# Antibody swaps against a TfoX-like protein

A tryptophan in a loop, beside helices rich in acidic side chains, marks this site on a TfoX-like protein from Roseobacteraceae. The binder is an antibody Fv. Nothing here is measured: the structures are models, and every verdict on binding is a prediction drawn from them.

Target: MALGDSDIAFALELFEPLGDLTTRRMFGGMAIYHQGVIFALLRSDATLLLKAEGDFRARLEADGWDRWTHTRKNGTETSMPYYIIPSEVLDDPESASDLARASLDSR

Starting design: VH: QVQLVQSGAEVKKPGASVKVSCKASGYNFLLSFIHWVRQAPGQGLEWIGKILPLVLLIHFNQKFEDRATLTVDRSTSTVYMELSSLRSEDTAVYYCAKRKKYGMAYWGQGTTVTVSS VL: DIQMTQSPSSLSASVGDRVTITCRTSGNINGKLAWYQQKPGKAPKLLIYNANILEDAVPSRFSGSGSGTDYTLTISSLQPEDFATYYCQHYMGTSTTFGGGTKVEIK

Numbering runs sequentially along each chain. Binder residues are marked VH or VL, and unmarked residues are the target's. Each step alters the template, meaning the best design so far.

## VH L30M and V55S

Q: VH Leu30 has no steady contact, and VH Val55 rests against Phe56 and Arg59. Where do L30M and V55S land relative to the template?

A: Above it in predicted binding, so both carry forward. VH Met30 reaches Asp63, and VH Ser55 hydrogen-bonds to Asp98. An unfavorable approach between VH Arg74 and Arg59 also disappears. Any of these could help.

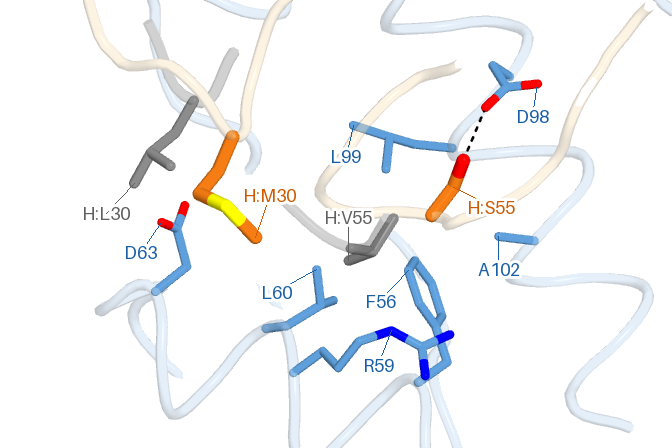
VH V55S and L30M near Phe56, Asp63 and Asp98, with old side chains gray, new ones orange and target residues blue. Throughout, dashed lines are the polar contacts of just the one model drawn; the text follows the consensus of the predictions, so the two can differ.

## VH H35N and S55W

Q: VH His35 hydrogen-bonds to Glu94, and VH Ser55 to Asp98. How do H35N and S55W stack up against the template?

A: Far behind, by prediction, with no reliable binding pose. Tryptophan may be too bulky here, or asparagine too short to reach Glu94.

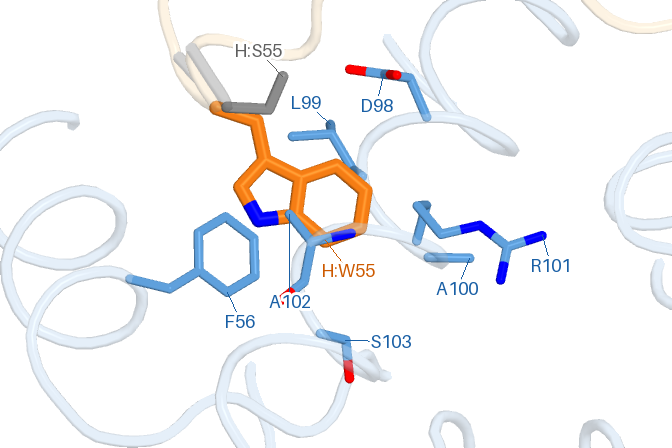
VH S55W laid onto the earlier pose, near Phe56, Asp98 and Leu99.

## VH L54K and R99K

Q: VH Leu54 lies against Arg59, Leu60, Asp63, Trp65 and Leu99, while VH Arg99 salt-bridges Glu94. True or false: L54K with R99K binds about as well as the template?

A: False; predicted binding is far worse, and the model finds no convincing placement. Lysine may suit the partly oily patch poorly, or grip Glu94 less well than arginine.

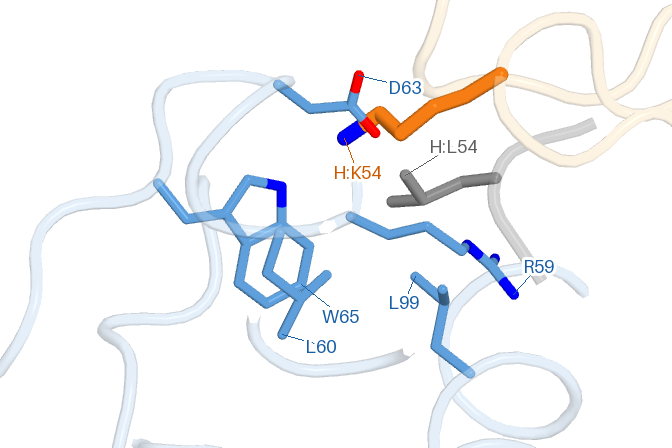
VH L54K near Arg59, Trp65 and Leu99.

## VH F33Y and H59N

Q: VH Phe33 covers Glu94, Ser95 and Asp98, and VH His59 hydrogen-bonds to Asp98. Where do F33Y and H59N land?

A: Far below the template, by prediction. VH Tyr33 adds a hydrogen bond to Asp98, but VH Asn59 only grazes it. VH Leu54 loses Arg59 and Leu60, suggesting a costly shift of its loop.

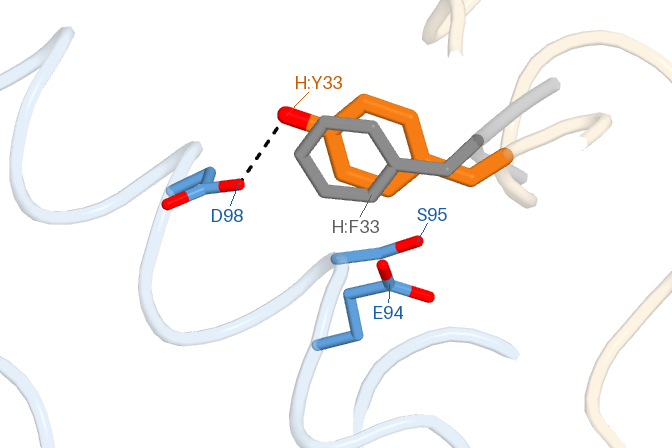
VH F33Y near Glu94, Ser95 and Asp98.

## VH L52Y and K101M

Q: VH Leu52 nestles against Ser95, Asp98 and Leu99, and VH Lys101 against Pro93. How do L52Y and K101M compare?

A: They are predicted far behind, without a trustworthy pose. Tyrosine may crowd the helix, while methionine removes a positive charge facing an acidic surface.

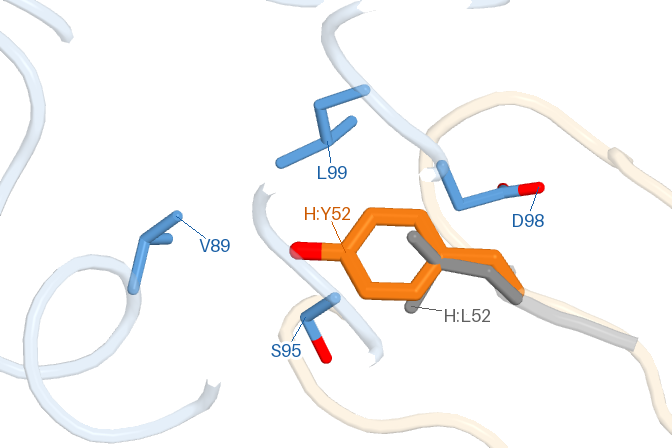
VH L52Y laid onto the earlier pose, near Ser95, Asp98 and Leu99.

## VH F33N and K101R

Q: VH Phe33 sits over Glu94, Ser95 and Asp98, and VH Lys101 touches Pro93. True or false: F33N with K101R roughly matches the template?

A: False; predicted binding is far better, and both carry forward. VH Asn33 hydrogen-bonds to Asp98. VH Arg101 keeps Pro93 and bonds to the Asp91 backbone, while VH Lys50 regains a salt bridge to Asp98. These hydrogen-bond donors plausibly suit this oxygen-rich stretch.

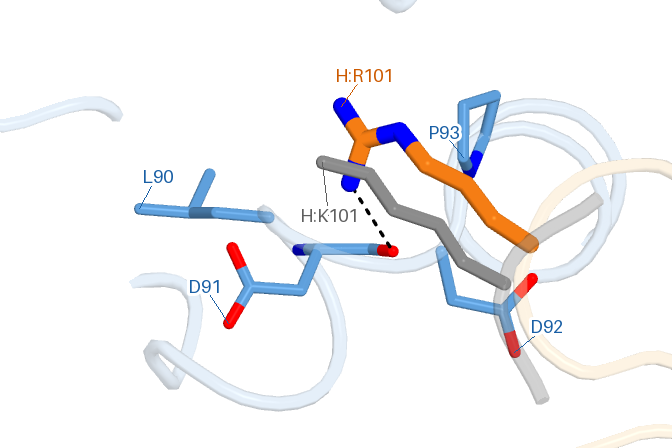
VH K101R near Asp91, Asp92 and Pro93.

## VH L31H and S55I

Q: VH Leu31 contacts Trp65, Glu88 and Val89 and bonds to Ser95 through its backbone. VH Ser55 now touches Phe56. Where do L31H and S55I land?

A: On par in the prediction, so the template stays. VH His31 hydrogen-bonds to Asp63 and Glu88, and VH Ile55 adds Arg59 and Leu99. Lost packing at VH Leu52 and Leu54 may offset these gains.

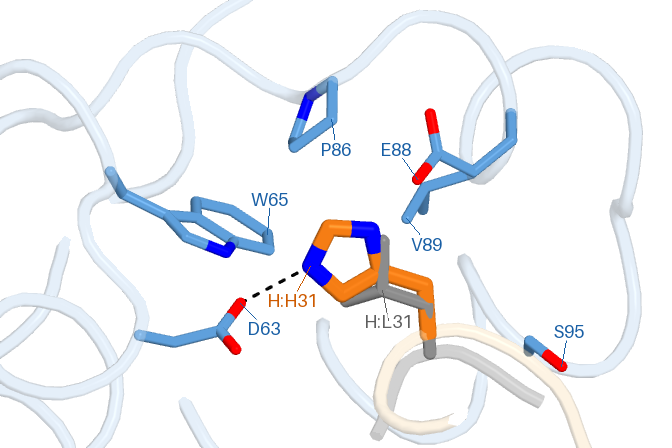
VH L31H near Asp63, Glu88 and Val89.

## VH K50R and L54D

Q: VH Lys50 salt-bridges Glu94 and Asp98, and VH Leu54 fills the patch around Trp65. How do K50R and L54D stack up?

A: Far behind in modelled binding. VH Arg50 keeps only the Asp98 bridge. VH Asp54 pairs with Arg59 but sits near the like-charged Asp63 and gives up leucine's packing, probably a poor trade.

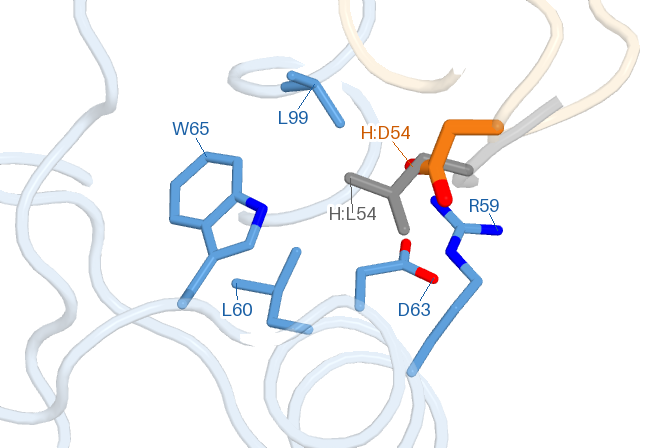
VH L54D near Arg59, Asp63 and Trp65.

## VH H35L and L54G

Q: VH His35 bonds to Glu94, and VH Leu54 spans Arg59 to Leu99. True or false: H35L with L54G binds much like the template?

A: False; it is expected to bind far worse. VH Leu35 cannot hydrogen-bond through its side chain, and VH Gly54 merely skims Arg59 and Asp63. Either loss could matter.

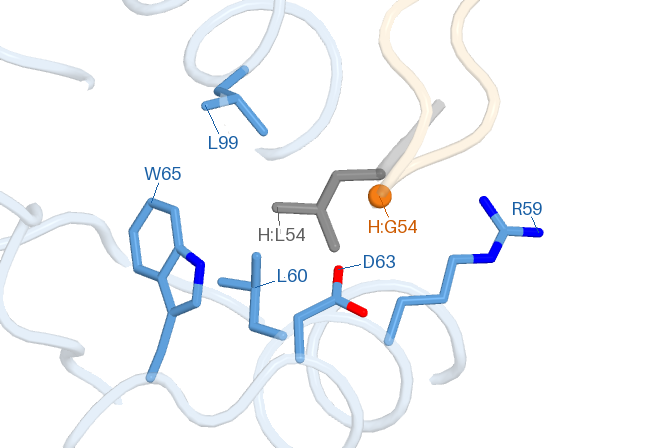
VH L54G near Arg59, Asp63 and Trp65.

## VH L31I and L54P

Q: VH Leu31 and Leu54 both touch Trp65, and the former's backbone bonds to Ser95. Where do L31I and L54P land?

A: Far below, by prediction. VH Ile31 keeps the packing but loses the Ser95 bond. VH Pro54 makes just a backbone bond to Arg59, so the uncovered hydrophobic patch is a likely cost.

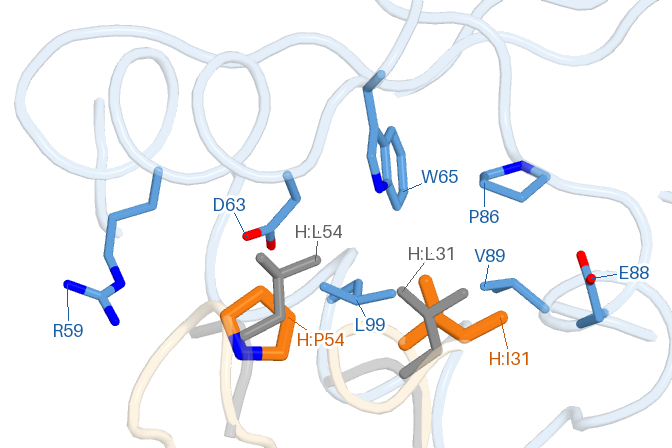
VH L31I and L54P near Arg59, Trp65 and Val89.

## VH K50R and S55V

Q: VH Lys50 bridges Glu94 and Asp98, and VH Ser55 meets Phe56. How do K50R and S55V fare against the template?

A: They come out ahead in predicted binding, and both carry forward. VH Arg50 holds both bridges and also packs against Glu94. VH Val55, the starting residue restored, contacts Phe56, Leu99 and Ala102, which plausibly suit its small oily side chain. K50R's appearance here points toward L54D as the earlier liability.

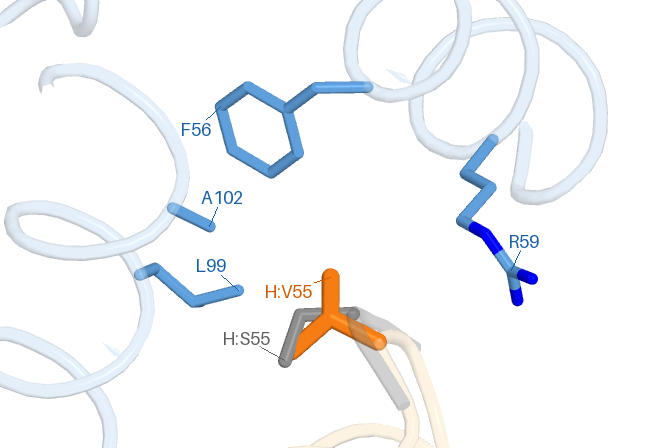
VH S55V near Phe56, Leu99 and Ala102.

## VH L56Q and VL T94L

Q: VH Leu56 brushes Arg59, and VL Thr94 has no lasting contact. True or false: L56Q with T94L binds about as well as the template?

A: True, as modelled, and the template stays. VH Gln56 makes no steady contact, while VL Leu94 reaches Pro17. Both positions appear peripheral.

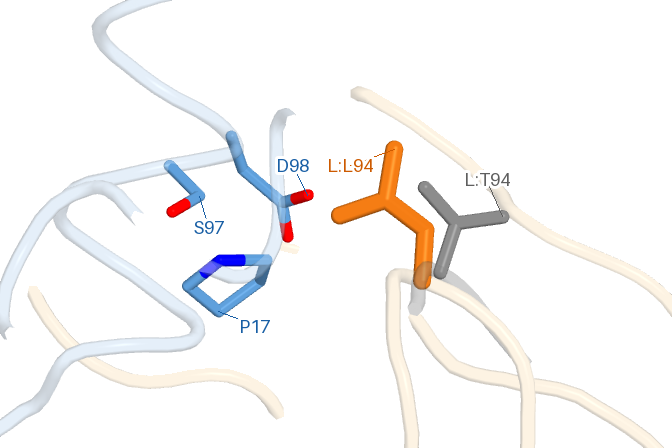
VL T94L near Pro17, Ser97 and Asp98.

## VH S32N and V55I

Q: VH Ser32 hydrogen-bonds to Asp92, and VH Val55 sits against Phe56, Leu99 and Ala102. Where do S32N and V55I land?

A: Below the template, by prediction. VH Asn32 loses the Asp92 bond, and VH Ile55 loses Ala102. Isoleucine appeared here in a level result earlier, so the missing bond is the likelier cause.

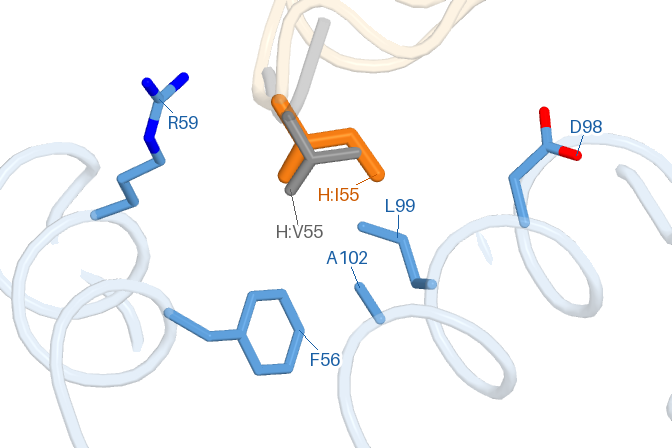
VH V55I near Phe56, Leu99 and Ala102.

## VH L54R and VL K32S

Q: VH Leu54 now touches Asp63 and bonds to Arg59 through its backbone. VL Lys32 grazes Glu16. How do L54R and K32S stack up?

A: Far behind in the prediction, with no dependable pose. A long cation beside Arg59 is the likelier problem, though the swaps are not tested apart.

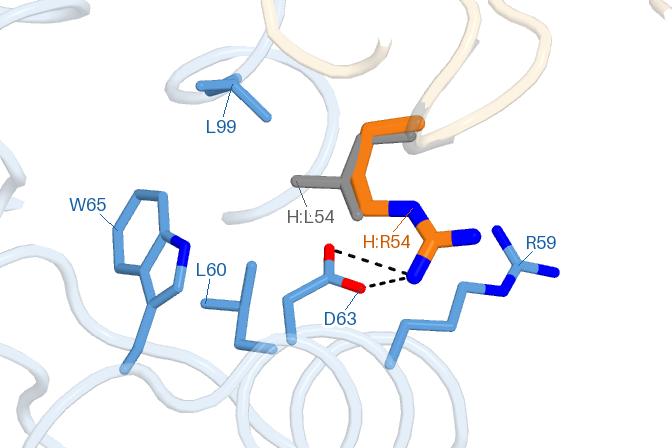
VH L54R near Arg59, Asp63 and Trp65.

## VH L56Q and Y102W

Q: VH Leu56 skims Arg59, and VH Tyr102 rests on Pro93. True or false: L56Q with Y102W roughly equals the template?

A: True for predicted binding, so the template stays. VH Gln56 remains marginal, and VH Trp102 adds Pro17. VH Arg101 loses its Asp91 backbone bond, perhaps cancelling the gain.

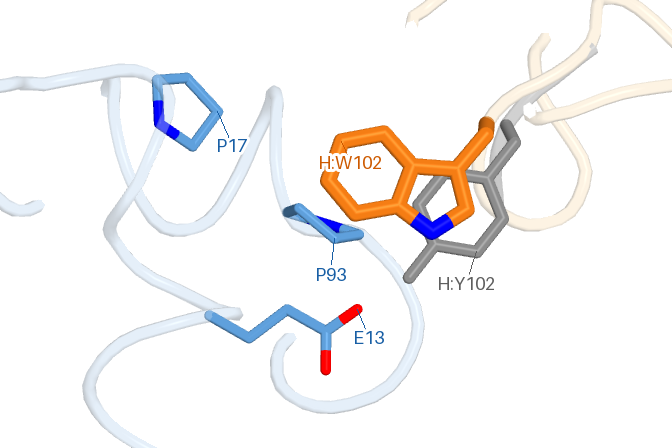
VH Y102W near Glu13, Pro17 and Pro93.

## What this target wants

The best design comes from the K50R and S55V step. It differs from the start by VH L30M, F33N, K50R and K101R, and is predicted to bind far better, with a confidently modelled interface.

Final design: VH: QVQLVQSGAEVKKPGASVKVSCKASGYNFMLSNIHWVRQAPGQGLEWIGRILPLVLLIHFNQKFEDRATLTVDRSTSTVYMELSSLRSEDTAVYYCAKRKRYGMAYWGQGTTVTVSS VL: DIQMTQSPSSLSASVGDRVTITCRTSGNINGKLAWYQQKPGKAPKLLIYNANILEDAVPSRFSGSGSGTDYTLTISSLQPEDFATYYCQHYMGTSTTFGGGTKVEIK

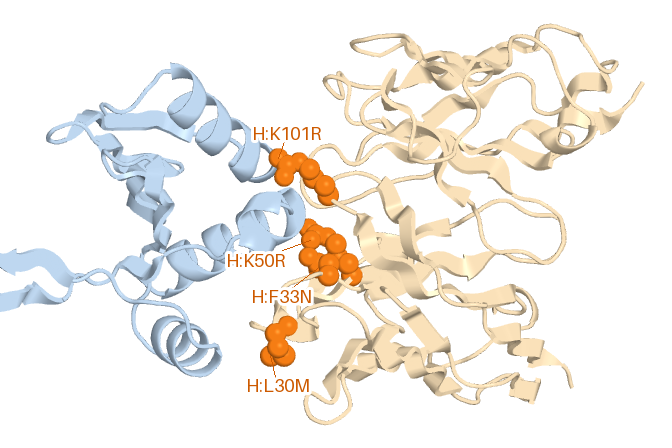
The final complex, target pale blue and binder pale orange, with side chains changed from the start as orange spheres.

Swaps come in pairs, so individual credit is inferred. The predictions favor donors and positive charges along the acidic stretch: VH Arg50 for Glu94 and Asp98, VH Arg99 and His35 for Glu94, VH Asn33 for Asp98, VH Ser32 for Asp92, and VH Arg101 for the backbone of Leu90 and Asp91.

Beside these, they favor moderate aliphatic side chains: VH Leu31 at Val89, VH Leu52 at Leu99, VH Leu54 by Arg59 and Asp63, and VH Val55 at Phe56, Leu99 and Ala102. An aromatic at VH 102 covers Pro93, while VH 56 and VL 94 seem tolerant.

The predictions argue against large aromatics at VH 52 or 55, and against giving up the hydrogen bonds at VH 32 and 35. Above all, they disfavor replacing VH Leu54: every variant with a charged residue, glycine or proline there is predicted to bind far worse.